# Mutating a nanobody against a DUF4054 domain

The nanobody covers a largely helical face of a DUF4054 domain-containing protein from Oscillospiraceae, where aromatic and aliphatic side chains lie among charged ones. All structures and binding outcomes described here are model outputs rather than measurements.

Target: MSLKNVTDRFLMLSGLGESDLKRWTPLCRDSLEYIESRLKNKDNSNENVCRISSAAAALAYYSYCLTTGTSGNPKRFKAGDIEIEQDYTQLTESAKALWLCEKEKISDLLKEEGFYFGRIIT

Starting nanobody: QVQLQESGGGLVQPGGSLRLSCAASGSIFSINFNGWYRQAPGKQREPVAISILGQFIHYAEPVKGRFTISRDNAQNKVYLQMNSLKPEDTAVYYCWLDELFGDDESWGQGTQVTVSS

Structure prediction before any mutation:
Amino acid sequence: MSLKNVTDRFLMLSGLGESDLKRWTPLCRDSLEYIESRLKNKDNSNENVCRISSAAAALAYYSYCLTTGTSGNPKRFKAGDIEIEQDYTQLTESAKALWLCEKEKISDLLKEEGFYFGRIIT
Amino acid sequence: QVQLQESGGGLVQPGGSLRLSCAASGSIFSINFNGWYRQAPGKQREPVAISILGQFIHYAEPVKGRFTISRDNAQNKVYLQMNSLKPEDTAVYYCWLDELFGDDESWGQGTQVTVSS
């Protein structure tokens, strides 16, 4: 899967610029690698790659919102004539909803969830 | 559904230490997103320490350098070591887990930490 597709979509979701990629590309990479570890088939080079990349970006964005919410230094924005302090609780909830939506879109590509196989490890 | 149970809270003097423990039980899962939140009276619940995919650990600024999150995957436990405790750390502390590919996120019932002389 292409990391570039993931980072491009992550920038779109987060509103960050390319100057931020050095800082956040590791998060995008780890998110992609985690999803790839859960795929039934390692060879998903066809039309499934877009769905996988979209889900990885959503996971990275959710992770990003969790990370920025714990920093204690939320960014303030001015948007037109209003002053905005980002509410990281609302952003994190929206990011989770997006992740859940994207996860469902790739559910046919994923290994069976671990709670059926969890009895094996005990 | 994963069940989370915190322990290790209590009353401690300023400068003291506590170690919170969170045991995960129920369905088997991979602990990939986990952390600790806290809620002081009259305030919103806030993140304290978040572990993301085992690689990204982030601490809230007020606790950075004093608190350490860790986990034991073999025992399905997550810990929060709290050192140099201050009165402003007084809160109910909640264990949090998101299974990502399982059910929704899970929260513990909370454990009270009180820092007072």
């Amino acid at each position: 899967m292409s990391l570039k597709n993931v980072t491009d979509r992550f920038l779109m979701l987060s509103g960050l610029g390319e100057s931020d990629l050095k800082r956040w590309t590791p998060l995008c990479r780890d998110s992609l690698e985690y999803i790839e570890s859960r795929l039934k088939n390692k060879d998903n080079s066809n039309e499934n790659v877009c769905r996988i990349s979209s889900a990885a970006a959503a996971l990275a964005y959710y992770s990003y919102c969790l990370t920025t919410g714990t920093s204690g230094n939320p960014k303030r924005f001015k948007a037109g004539d209003i002053e905005i302090e980002q509410d990281y609780t609302q952003l994190t909830e929206s990011a989770k909803a997006l992740w859940l939506c994207e996860k469902e879109k790739i559910s046919d590509l994923l290994k069976e969830e671990g709670f059926y196989f969890g009895r094996i490890i005990t | 559904q994963v069940q989370l149970q915190e322990s290790g809270g209590g009353l401690v003097q300023p400068g003291g230490s506590l170690r919170l423990s969170c045991a995960a039980s129920g369905s088997i899962f991979s602990i990939n997103f986990n952390g600790w939140y806290r809620q002081a009276p009259g305030k919103q619940r806030e993140p304290v320490a978040i572990s993301i995919l085992g690689q990204f650990i982030h601490y809230a600024e007020p606790v950075k350098g004093r608190f350490t999150i860790s986990r034991d995957n073999a025992q399905n436990k997550v810990y929060l070591q709290m050192n140099s405790l201050k009165p402003e750390d007084t809160a109910v502390y909640y264990c949090w887990l998101d299974e990502l590919f399982g059910d929704d996120e899970s929260w513990g019932q909370g454990t009270q930490v009180t820092v007072s002389s």

Numbering is sequential along each chain, and residues belong to the binder unless marked as the target's. Each trial mutates the baseline, the best design so far, and only a predicted improvement replaces it.

## H58S/W96V/L100W

His58 in CDR2 hydrogen-bonds to target Thr67 and Thr70. In CDR3, Trp96 rests on target Leu66, and Leu100 on target Tyr34, Leu59 and Trp99. Relative to the baseline, predicted binding deteriorates. No reliable pose emerges, and the three mutations cannot be judged separately.

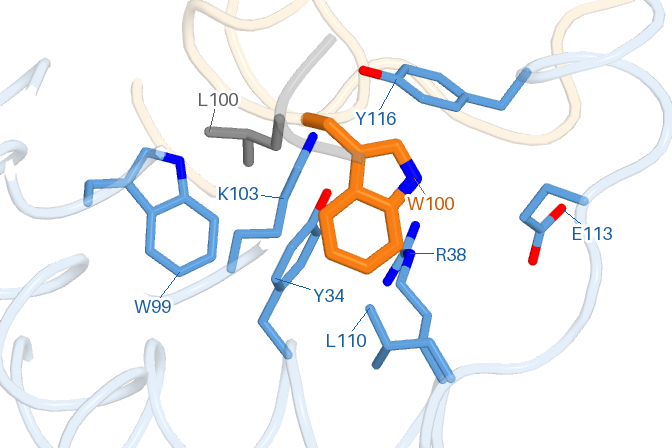
L100W near target Tyr34, Trp99 and Lys103, with the old side chain gray, the new orange and the target blue. Each close-up shows one of several predicted models, with close polar atoms joined by dashes; the text goes by what most predictions agree on, which may be fewer bonds.

## L53W/L100N

Leu53 in CDR2 lies against target Asp30 and Tyr34, while Leu100 occupies its hydrophobic patch. The pair is expected to weaken binding. The pose is again uncertain; a bulky indole or a polar amide among greasy neighbors could be responsible.

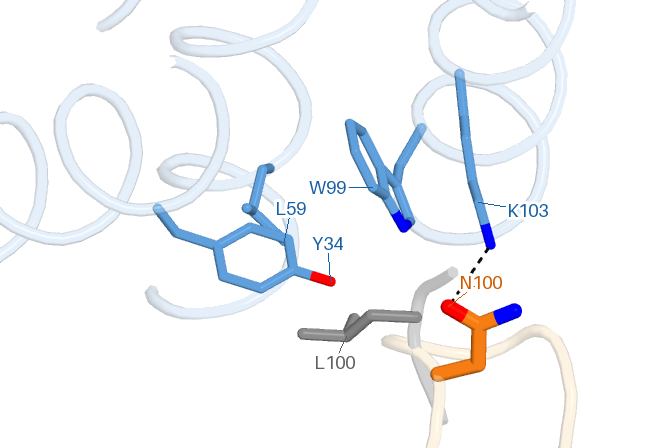
L100N near target Tyr34, Leu59, Trp99 and Lys103.

## I50L

Ile50 in CDR2 touches target Thr70. Compared with the baseline, I50L is predicted to enhance affinity and is carried forward. Leu50 meets target Leu66 instead, and Leu53 gains target Ser31. Moving the side-chain branch outward probably lets it reach a more hydrophobic partner.

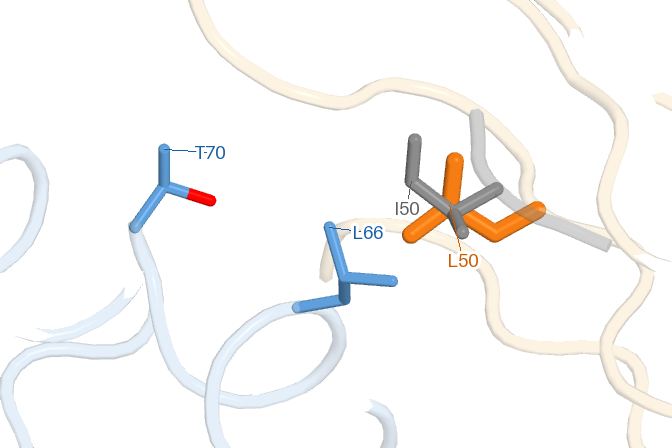
I50L beside target Leu66 and Thr70.

## D103S

Asp103 in CDR3 has no stable partner on the target. Predicted binding stays about the same. Serine finds none either, suggesting that the charge is dispensable here.

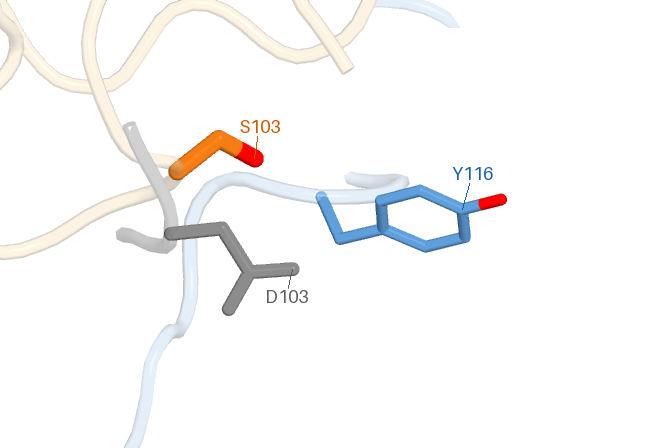
D103S near target Tyr116.

## H58Y

His58 packs against target Thr67 and hydrogen-bonds to its backbone. H58Y is expected to leave binding essentially unchanged. Tyrosine keeps the packing without the bond, a loss perhaps offset by new hydrogen bonds from Asn32 to target Tyr34 and from Tyr37 to target Tyr88.

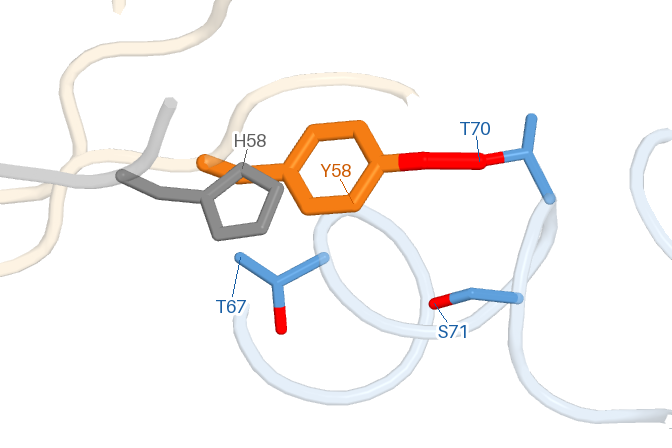
H58Y beside target Thr67, Thr70 and Ser71.

## D98Q

Asp98 in CDR3 hydrogen-bonds to target Tyr62 and forms a salt bridge with target Lys96. D98Q is predicted to reduce affinity. Glutamine retains only a hydrogen bond to the lysine, and Leu100 loses its backbone bond to target Lys103. Giving up both the charge pair and the tyrosine contact without compensation is the likely cost.

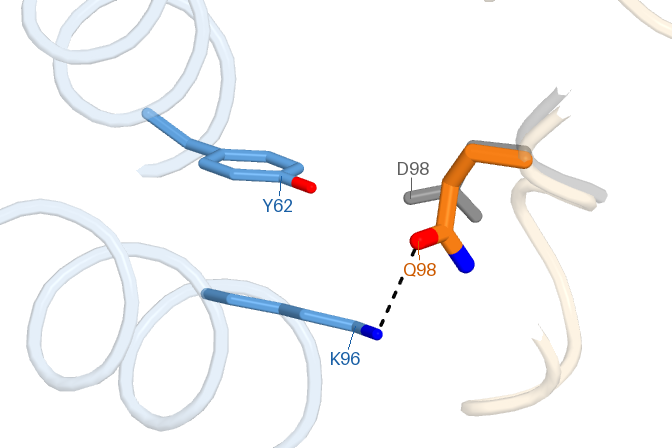
D98Q beside target Tyr62 and Lys96.

## D103M

This trial returns to the unpartnered Asp103. Relative to the baseline, modelled binding deteriorates. Methionine makes no lasting contact either, so the contacts leave the decline unexplained.

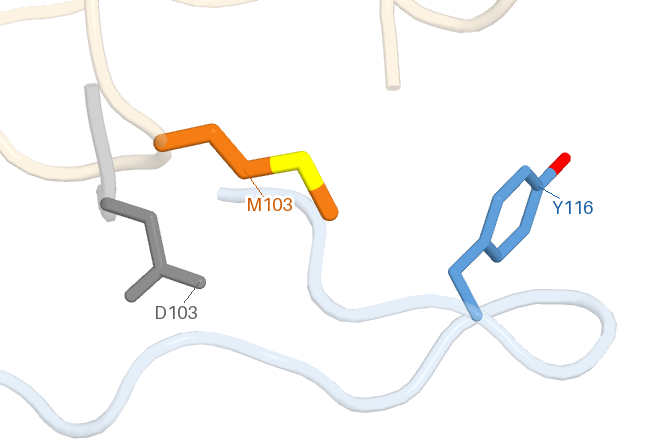
D103M near target Tyr116.

## Q55N/D103V

Gln55 in CDR2 only grazes target Asp30, and Asp103 remains free. The pair is expected to leave binding much as it was. Asn55 stays just as marginal and Val103 is unengaged, consistent with peripheral roles.

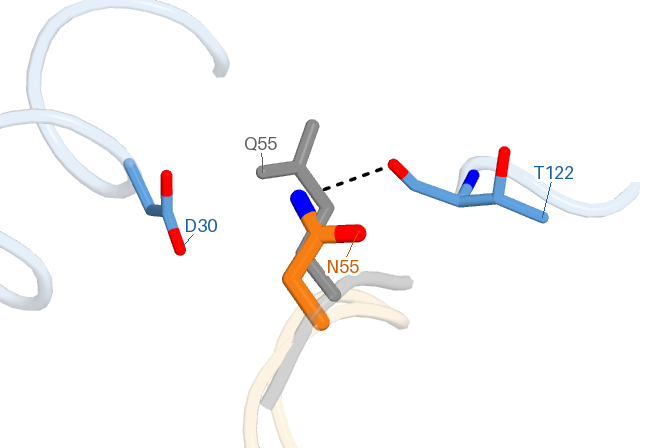
Q55N near target Asp30 and Thr122.

## D98Y

Tyrosine replaces the aspartate that links target Tyr62 and Lys96. D98Y is predicted to roughly preserve affinity. The ring packs against both residues, while Asp103 takes over the salt bridge to the lysine. These replacements may supply the compensation that glutamine lacks.

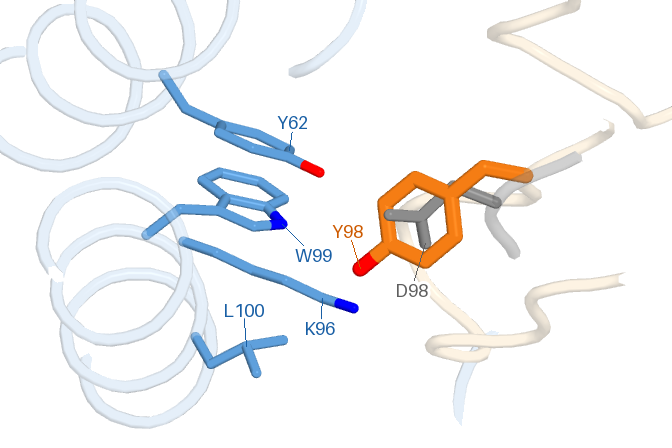
D98Y near target Tyr62, Lys96, Trp99 and Leu100.

## L53F

Leu53 contacts target Asp30, Ser31 and Tyr34. Predicted binding improves, and L53F joins the baseline. Phenylalanine keeps those partners and adds target Leu27 and Leu59, probably filling a hydrophobic hollow that leucine only partly occupies.

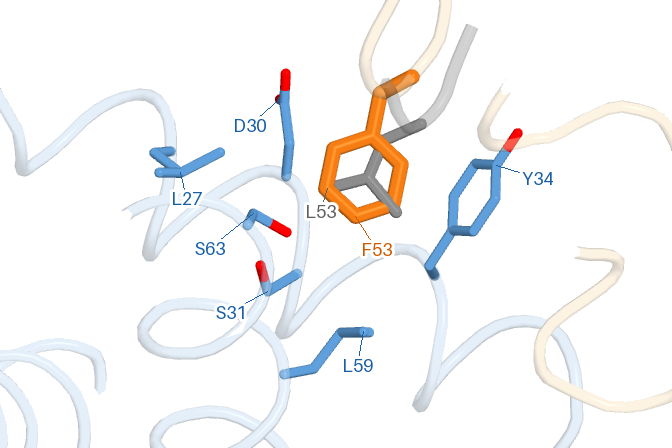
L53F among target Leu27, Asp30, Ser31, Tyr34 and Leu59.

## F53E

Glutamate replaces the ring seated between target Leu27, Asp30, Ser31, Tyr34 and Leu59. F53E is expected to weaken binding greatly. The nanobody adopts a different pose, with Glu53 hydrogen-bonded to target Trp99 and salt-bridged to target Lys103. The original site presumably disfavors a carboxylate among leucines and beside an aspartate.

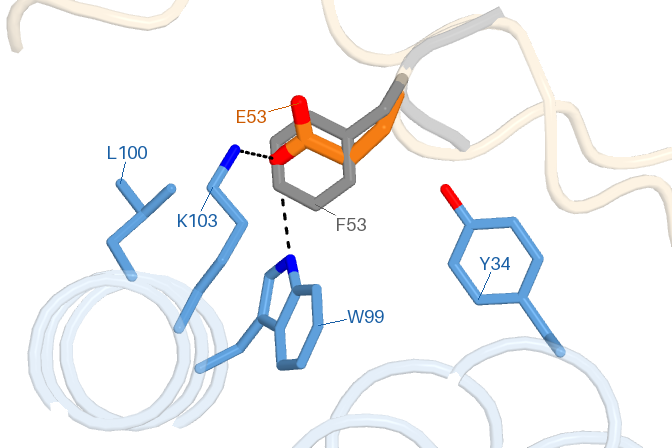
F53E near target Tyr34, Trp99 and Lys103, with the old binder laid onto the new pose.

## F56H/F101M

Phe56 in CDR2 covers target Pro26, Leu27 and Asp30. Phe101 in CDR3 lies against target Tyr34, Ile35, Arg38, Trp99, Lys103 and Leu110. The pair is predicted to enhance affinity, and both mutations are kept.

His56 still touches target Leu27 and now hydrogen-bonds to target Asp30. Met101 retains target Tyr34, Arg38, Lys103 and Leu110, and its backbone bonds to that lysine, which also pairs with Asp103. A polar ring may suit the aspartate, and a flexible chain may let CDR3 settle, but neither mutation is tested alone.

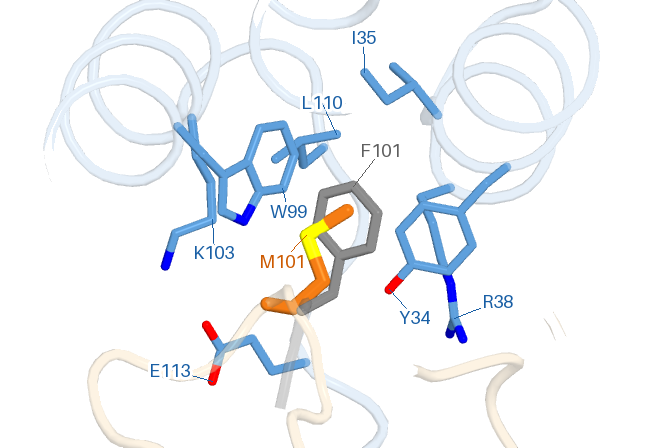
F101M among target Tyr34, Arg38, Trp99, Lys103 and Leu110.

## S30G/F33K/Y59R

In CDR1, Ser30 has no steady contact, whereas Phe33 sits on target Leu59, Tyr62, Ser63 and Leu66. Tyr59 in CDR2 brushes target Thr70 and Ser71. Predicted binding deteriorates sharply, and no dependable pose results. Placing a charge in the nonpolar site of Phe33 is a plausible cause, although it is not isolated.

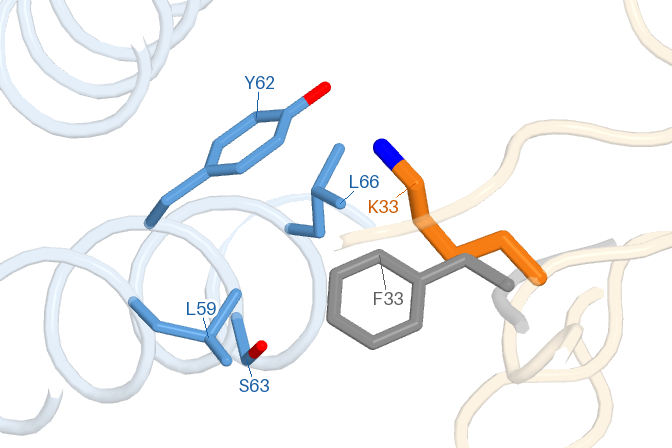
F33K near target Leu59, Tyr62, Ser63 and Leu66.

## S30N/L50M/M101P

Ser30 is unengaged, Leu50 touches target Leu66 and Thr70, and Met101 spans target Tyr34, Arg38, Lys103 and Leu110. The combination is expected to weaken binding severely. Asn30 contacts nothing, Met50 loses target Leu66, and Pro101 shifts to target Tyr34, Leu59 and Trp99. The salt bridge from Asp98 also disappears. Proline may distort CDR3, but the loss at position 50 could contribute too.

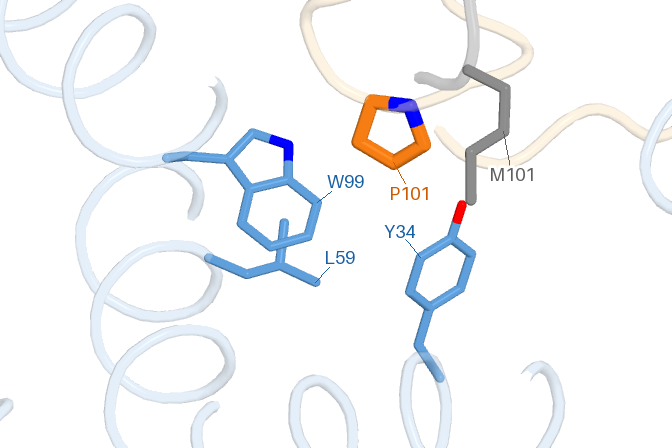
M101P near target Tyr34, Leu59 and Trp99, with the old binder laid onto the new pose.

## F29A

Phe29 in CDR1 has no persistent target contact. Compared with the baseline, F29A is predicted to preserve affinity. Alanine has none either, so the ring appears to add little.

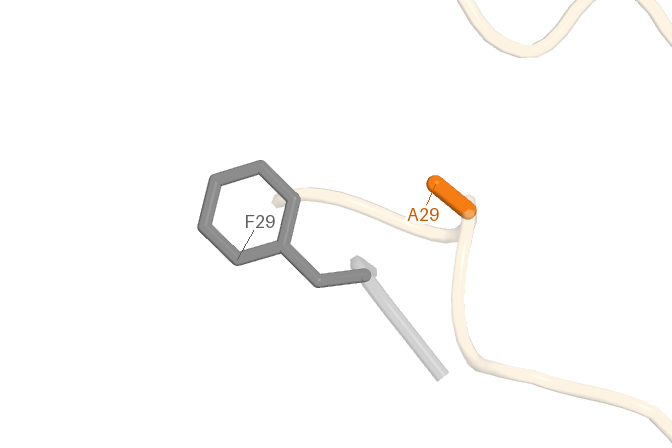
F29A, with the old binder laid onto the new pose and no target residue close enough to draw.

## F33K/L100Y

Phe33 packs against target Leu59, Tyr62, Ser63 and Leu66. Leu100 meets target Tyr34 and Leu59, with a backbone bond to target Trp99. Modelled binding deteriorates steeply. Lys33 keeps only target Tyr62 and Leu66, Tyr100 merely skims target Tyr34 and Lys103, and Asp98 loses its hydrogen bond to target Tyr62. Both mutations probably loosen the hydrophobic center, in unknown proportions.

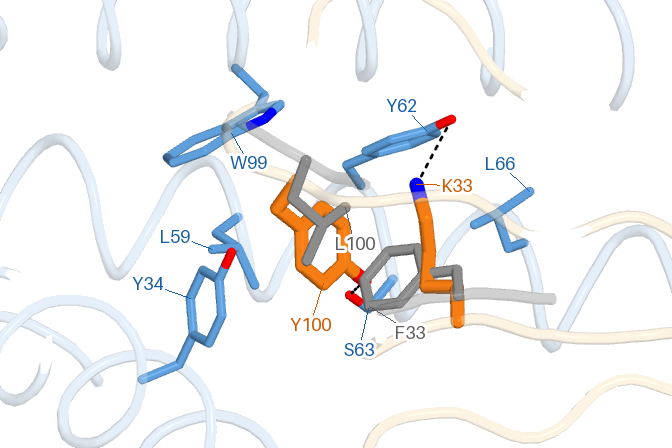
L100Y and F33K near target Tyr34, Leu59, Tyr62, Leu66 and Trp99.

## F29A/S30G/H58F

Phe29 and Ser30 make no steady contacts, and His58 now only packs against target Thr67. Together the mutations are expected to strengthen binding, and all are retained. Ala29 and Gly30 stay unengaged, while Phe58 adds target Trp24. In the framework, Tyr37 engages target Tyr88 and Pro47 reaches target Gly69.

The new aromatic contact is an attractive explanation, since F29A alone changes little. However, tyrosine at 58 brings no predicted gain, and an indirect effect of Gly30 cannot be excluded.

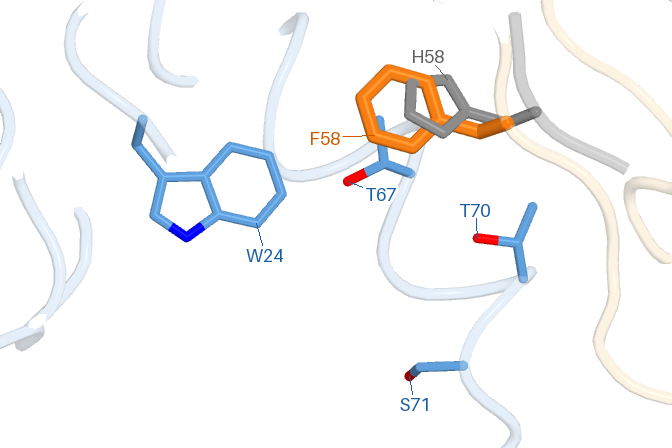
H58F beside target Trp24, Thr67, Thr70 and Ser71.

## The final design

The best design carries F29A/S30G/I50L/L53F/F56H/H58F/F101M. It is predicted to bind far better than the starting nanobody, with a confidently modelled interface.

Final nanobody: QVQLQESGGGLVQPGGSLRLSCAASGSIAGINFNGWYRQAPGKQREPVALSIFGQHIFYAEPVKGRFTISRDNAQNKVYLQMNSLKPEDTAVYYCWLDELMGDDESWGQGTQVTVSS

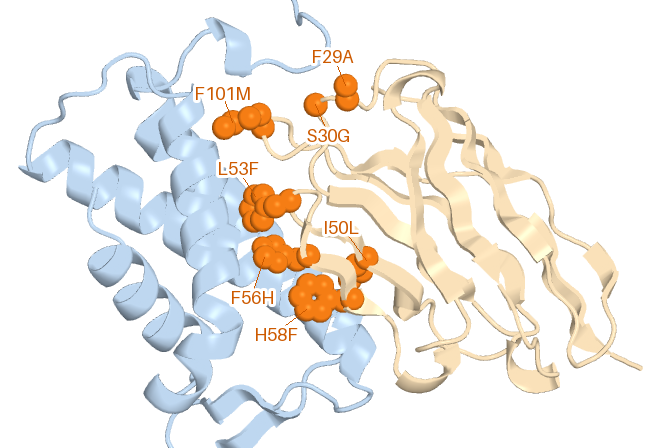
The final complex, with the target pale blue, the binder pale orange and the mutated side chains as orange spheres.

## What the target wants from a binder

The predictions favor a hydrophobic center, with Phe33, Leu50 and Trp96 around target Leu66, and Phe53 and Leu100 against target Tyr34 and Leu59. Single mutations support leucine at 50 and phenylalanine at 53. His56 facing target Asp30, flexible Met101 near target Leu110, and Phe58 beside target Trp24 are favored only as parts of combinations.

Around this center, Asp98 and Glu105 pair with target Lys96, while framework residues Tyr37, Gln44, Pro47 and Glu61 extend the interface toward target Thr70, Asp87 and Tyr88. Position 98 appears to need a side chain that engages both target Tyr62 and Lys96, as aspartate and tyrosine do.

The predictions argue against glutamate at 53, glutamine at 98 and methionine at 103. Lysine at 33, proline at 101, and tryptophan, asparagine or tyrosine at 100 are also best avoided, although each appears only alongside other mutations.